Designing a minibinder for a hemerythrin-like protein

The target is a hemerythrin-like domain-containing protein from a hydrothermal vent metagenome.

Target sequence: MGNIDKLKQHHIDIKKIAEDMYGHLDEKALSRNATEVRSLMTSVGGKLLVHLSGENSNVYPPLLASEDPAVKATAEKFQKEIEEVKAALASYTGNWPTAASIEGKPAEFIDETKKVFALLTERMAREDKELYTLLPAEDAQPQ

Starting binder: MSTYEKLFKRYGKPDPDNGNAILVIDPDNGPFYLTPEDYEEAVEDFPEMEEKLKKAFKAAAEANQ

Backbone model:
């Protein structure tokens, strides 16, 4: 599987975990036991770190070095815009360190989870359509 | 024992909710909880990440002292 195909597979996997998390967003249930949703949050976080790191190594360097100014400008725009997503992820990770933290404030957790995954879902769709399409279709070679 | 398991055993502070994850603060991407499975997948998908992840675990352990 090439590097871009792996990154697209990460998008599929992240969406699947997000769907599982949405199935657990019940305030009363979470106030009693948030262990499973907290574990899902860790799973999606690990996939996101791998994903972001893969983009930093395999997507941005070739696009930012492009001699085509439109390609370079698109990559710069995406790199600038990801900072808002990273900031939301950092707050999310920091606000909910344990199942007990979610159990104590389940409504706040539900609200933040929905906002974070809305940002992620929109960003991933734009990456698939507008960013990854700027790379060669045959980028199976490791760097 | 895998490289991650050695790093986790030496530097980890298990998250009670998370299958032995540790908090990793990546200088490029921010804080994430990382499990042994995540490390193994990362190195499988992107072998060049192994050195970066070793640094991140070491930095996380130093920050927790």
């Amino acid at each position: 599987m090439g590097n871009i195909d792996k990154l697209k597979q990460h998008h599929i996997d992240i969406k699947k975990i997000a769907e599982d998390m949405y199935g657990h967003l019940d305030e009363k249930a979470l106030s009693r036991n948030a262990t499973e949703v907290r574990s899902l949050m860790t799973s999606v976080g690990g996939k996101l770190l791998v994903h972001l790191s893969g983009e930093n190594s395999n997507v941005y360097p070739p696009l930012l070095a492009s001699e085509d100014p439109a390609v370079k400008a698109t990559a710069e725009k995406f790199q600038k815009e990801i900072e808002e997503v990273k900031a939301a992820l950092a707050s999310y990770t920091g606000n909910w360190p344990t199942a007990a933290s979610i159990e104590g404030k389940p409504a706040e957790f539900i609200d933040e989870t929905k906002k974070v995954f809305a940002l992620l879902t929109e960003r991933m769709a734009r990456e698939d359509k507008e960013l990854y399409t700027l790379l060669p279709a045959e980028d199976a070679q490791p760097q | 024992m895998s490289t991650y398991e050695k790093l986790f055993k030496r530097y980890g502070k298990p998250d009670p909710d998370n299958g032995n994850a540790i908090l990793v603060i990546d200088p490029d991407n921010g804080p994430f909880y990382l499990t042994p499975e995540d490390y193994e997948e990362a190195v499988e998908d992107f072998p060049e990440m192994e050195e970066k992840l070793k640094k991140a675990f070491k930095a996380a352990a130093e920050a927790n002292q």

All structures and effects described here are computed by a structure prediction model, not measured, and real binding may differ.

In round 1, what does D17A+L34Q do, given that the binder's D17 has no lasting target contact and its strand residue L34 rests on target G46 and L49? Predicted binding is essentially unchanged, so the starting design remains the parent. A17 makes no contact either, and Q34 keeps only L49. Glutamine may be long enough to cover part of the same surface.

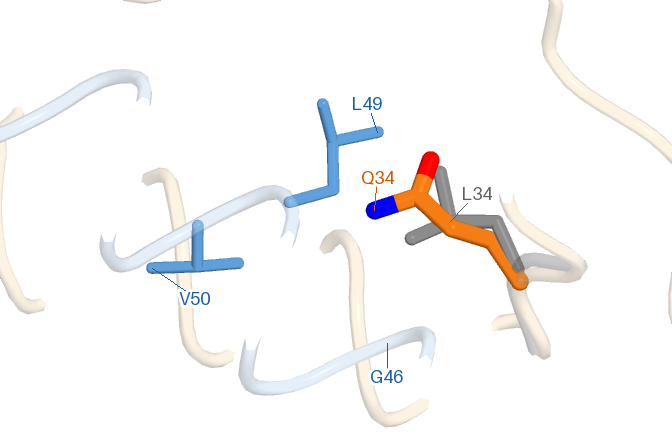
L34Q beside target G46, L49 and V50, with the old side chain gray, the new one orange and target residues blue. Each close-up shows one of several predicted models, with close polar atoms joined by dashes; the discussion ignores those that don't recur across predictions.

Round 2 tries I22A, at a strand position away from the target: what follows? The result is a large predicted gain, and this design becomes the parent. A22 makes no contact itself, but binder D15 now hydrogen bonds to target T42, P16 meets target T98, and D45 forms a salt bridge with target K6, while F32 and Y33 lose some contacts. The smaller side chain may let the nearby loop settle differently.

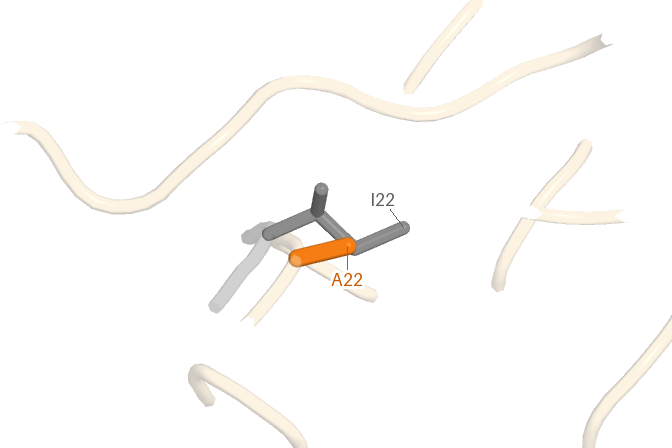
I22A, with no target residue near enough to draw.

What about N20D in round 3, which adds a charge at a loop position that does not engage the target? It is predicted to strengthen binding and is carried forward. D20 also stays clear, but binder F32 regains target L89, and Y33 regains target T93 and forms a backbone hydrogen bond with target G46. The effect seems indirect, perhaps through the loop's shape.

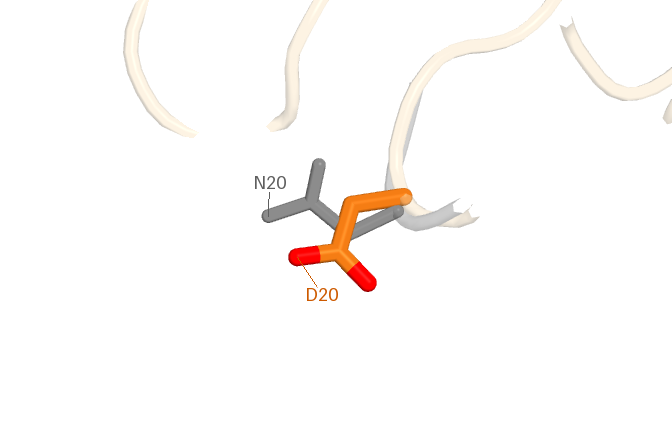
N20D, with no target residue in drawing range.

In round 4, how does N18D fare, where the binder's asparagine hydrogen bonds to target S39 and T42? A predicted loss leaves the parent in place. D18 only grazes T42, and binder Y33 loses its backbone bond. The amide may matter because it can donate hydrogen bonds, which a carboxylate cannot.

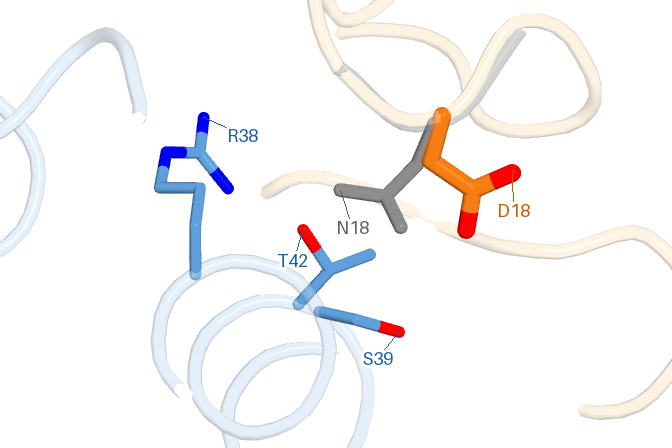
N18D with target R38, S39 and T42.

Binder D15 forms a salt bridge with target R38 and a hydrogen bond with T42, so what comes of D15E in round 5? Binding is predicted to weaken sharply, and the mutation is dropped. E15 loses both interactions and merely brushes target P97 and T98. The extra methylene probably carries the charge out of position.

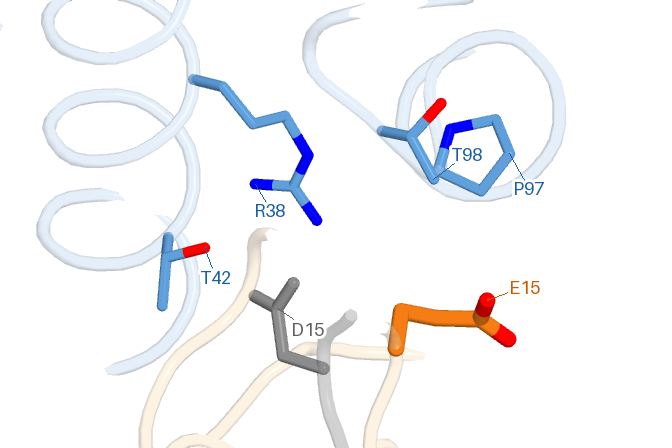
D15E with target R38, T42, P97 and T98.

What happens in round 6 with P31L, where the binder's strand proline lies against target A90? This is a large predicted loss, and the parent stays. The variant cannot be placed reliably on the target, so its contacts are unknown. Proline's compact ring or its restraint on the backbone may be needed here.

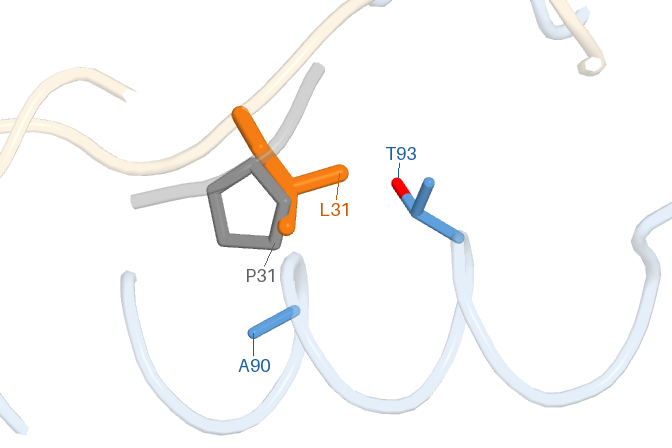
P31L, laid onto the parent's pose, with target A90 and T93.

Round 7 brings E48S, shortening a binder helix residue that leans on target S57: what is the effect? No clear change in binding is predicted, and the parent is retained. S48 keeps only a faint touch on S57, which suggests that this contact contributes little.

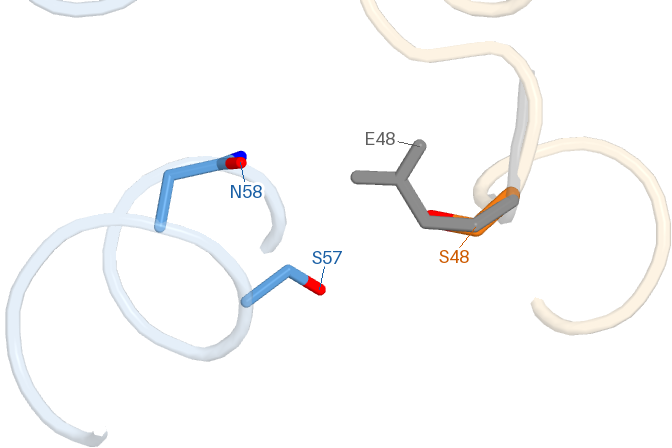
E48S with target S57 and N58.

In round 8, what does A21G+L34A do, when binder A21 just skims target T42, and L34 now only skims target G46 and L49? The pair is predicted to weaken binding greatly and is discarded. G21 loses its contact, A34 lightly touches T42, G46 and L49, and binder D45 loses its salt bridge to target K6. Glycine may loosen the loop, or alanine may leave a gap that glutamine did not, but neither mutation is tested alone.

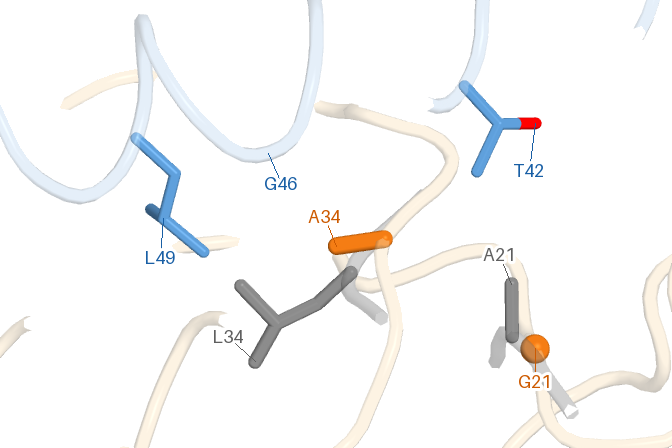
L34A and A21G with target T42, G46 and L49.

How does F32L+L53I turn out in round 9, with binder F32 lying across target G45, L49 and L89, and binder L53 just reaching target L49? The outcome is a predicted loss, so the parent stands. I53 sits more firmly against L49, but L32 keeps only G45, and binder N29 loses target L52 and S53. Reduced cover of this hydrophobic patch is a plausible cause, though the two mutations cannot be separated.

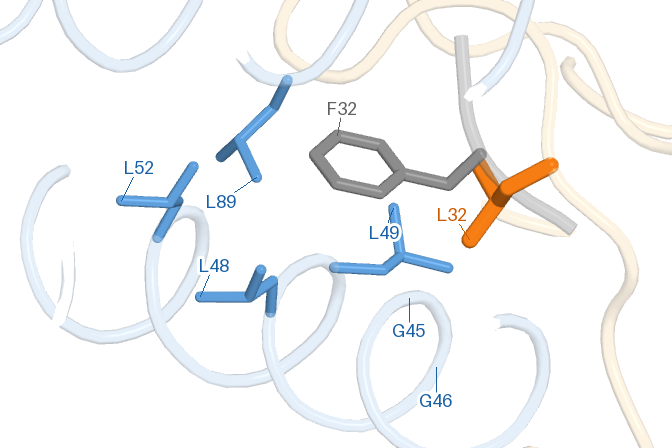
F32L with target G45, G46, L48, L49, L52 and L89.

What does round 10 yield with D15N, which keeps the size but removes the charge of the binder residue holding target R38 and T42? A large loss is predicted, and D15 stays. N15 still hydrogen bonds to T42, but the salt bridge is gone. Together with D15E, this suggests that the site needs both a negative charge and aspartate's short reach.

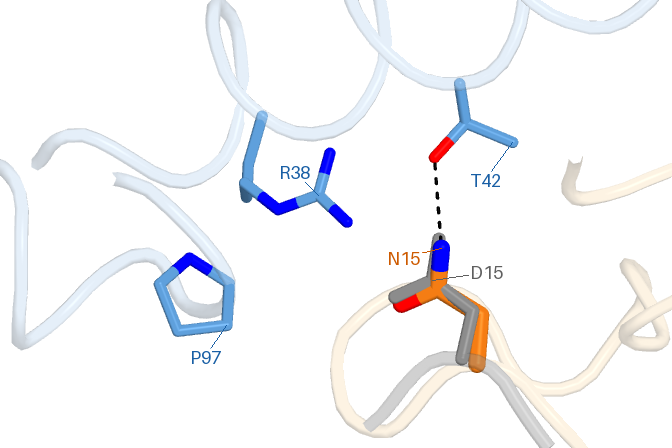
D15N with target R38, T42 and P97.

In the current parent, binder D17 lies against target R38, T98 and A99 and hydrogen bonds to the A99 backbone, so what does D17R do in round 11? It is predicted to weaken binding severely and is not kept. R17 touches only T98, and binder D15 loses its hold on R38 and T42. A long cation beside R38 probably displaces the loop. Alanine was tolerated in round 1, but position 17 was not yet engaged then.

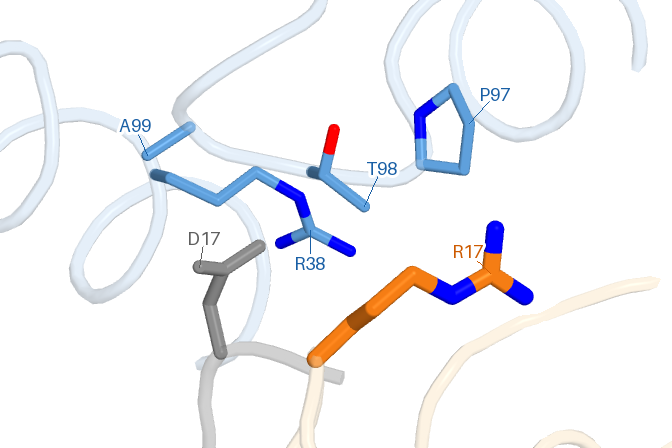
D17R with target R38, P97, T98 and A99.

Round 12 combines D17W+N29I, changing that same aspartate and a binder strand residue that touches target L52 and hydrogen bonds to S53 and N56: what results? The parent survives, as the predicted loss is large. W17 spreads over target T35, R38, T98 and A99, and I29 over L49, L52 and S53, but the hydrogen bonds at both positions vanish. Added hydrophobic contact apparently fails to replace them, though the loss cannot be assigned to either mutation.

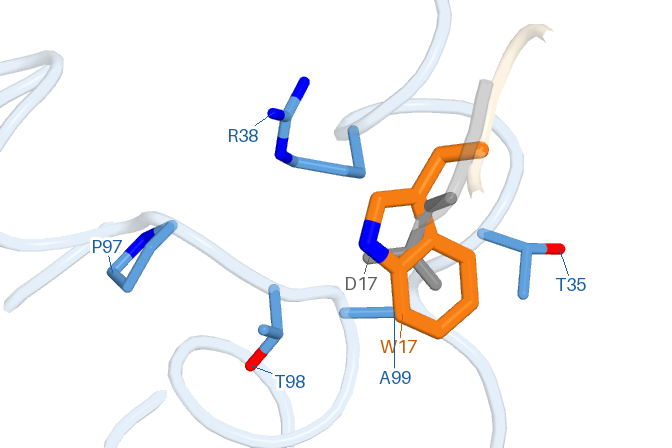
D17W with target T35, R38, P97, T98 and A99.

In round 13, how does F32M affect the binder's contact with target G45, L49 and L89? Predicted binding falls steeply, and F32 is retained. M32 keeps G45 and L49 but misses L89, while binder P31 and Y33 lose target A90 and T93. Since leucine also missed L89, the broad, rigid ring seems better suited to spanning this patch.

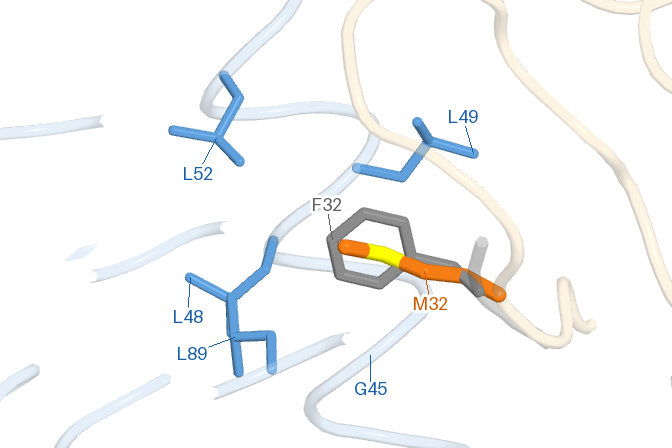
F32M with target G45, L48, L49, L52 and L89.

What comes of T3A+I25N in round 14, at binder helix and strand positions that are both off the interface? The pair gives a predicted gain and becomes the parent. Neither new residue engages the target, although binder E48 gains a hydrogen bond to target S57. The contacts do little to explain the result or to single out either mutation.

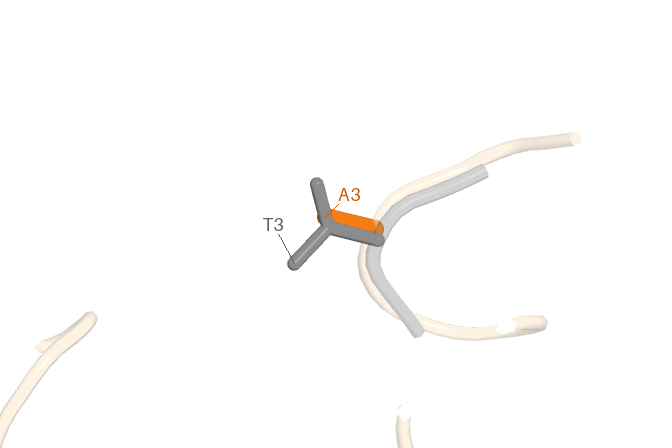
T3A, with no target residue close enough to show.

Round 15 makes G19P+D28E in the binder's loops, where G19 has no target contact and D28 shares a backbone hydrogen bond with target K86: what is the outcome? Binding is predicted to strengthen, and both mutations are carried forward. P19 makes no contact, E28 keeps the K86 bond and also reaches target N56, and binder F46 loses target V50. A stiffer loop, the longer reach, or both could be responsible.

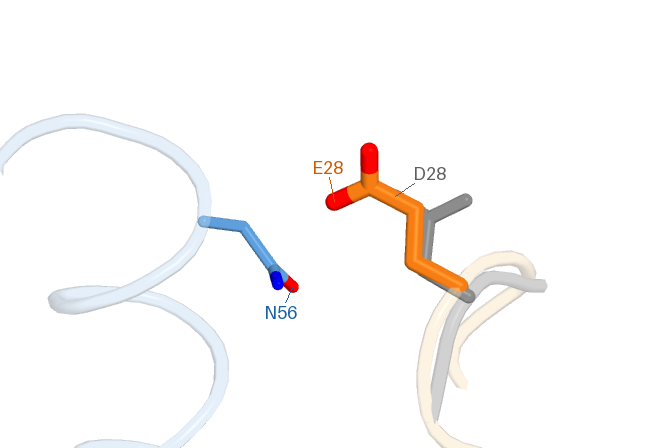
D28E with target N56.

In round 16, what does Y33F do to a binder residue that rests on target R38, T42 and T93 and bonds backbone to backbone with G46? Predicted binding holds about level, and the parent keeps Y33. F33 preserves all these contacts, so the hydroxyl appears dispensable.

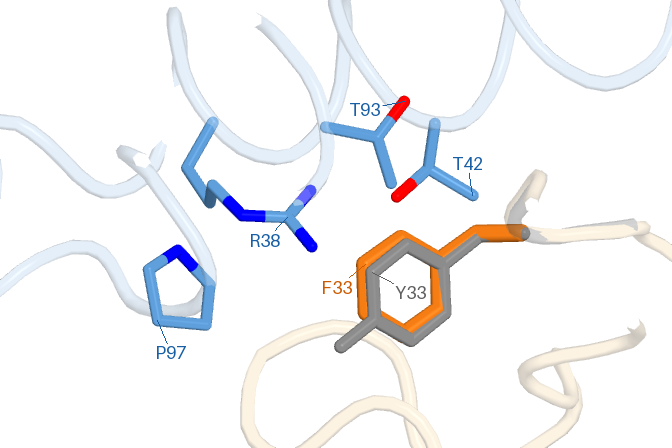
Y33F with target R38, T42, T93 and P97.

The best design is the round 15 parent, carrying T3A+G19P+N20D+I22A+I25N+D28E. It has a confidently modelled interface and a large predicted gain over the start.

Final binder: MSAYEKLFKRYGKPDPDNPDAALVNDPENGPFYLTPEDYEEAVEDFPEMEEKLKKAFKAAAEANQ

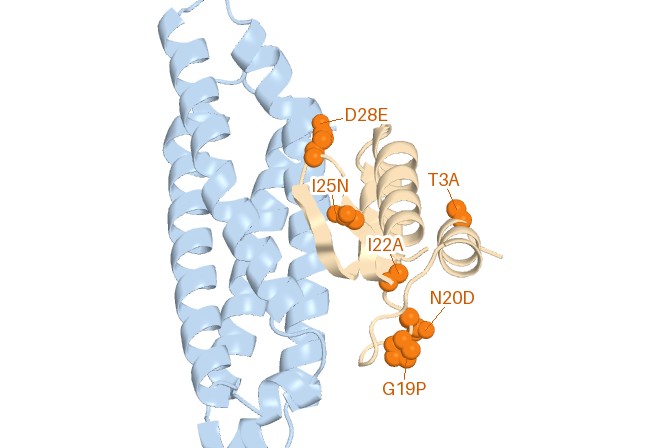
The final complex, with the target pale blue, the binder pale orange and side chains that differ from the start as orange spheres.

For this target, the predictions favor a binder loop with short acidic side chains at 15 and 17, facing target R38, T42 and A99, and asparagine rather than aspartate at 18. On the strand, they favor proline at 31 against target A90, phenylalanine at 32 across the patch around target L49 and L89, and an aromatic ring at 33, with or without a hydroxyl. Keeping N29 for target S53 and N56 looks prudent, though it was only changed in a pair. The binder's acidic D38, E41 and D45 pair with target K47 and K6 but were never varied, while position 48 tolerates serine.

The predictions disfavor lengthening or neutralizing D15, putting bulk or positive charge at 17, replacing P31 or F32 with aliphatic side chains, and trimming 21 and 34 together. The predicted gains came mostly from positions outside the interface, which suggests keeping the anchors and adjusting the scaffold that presents them.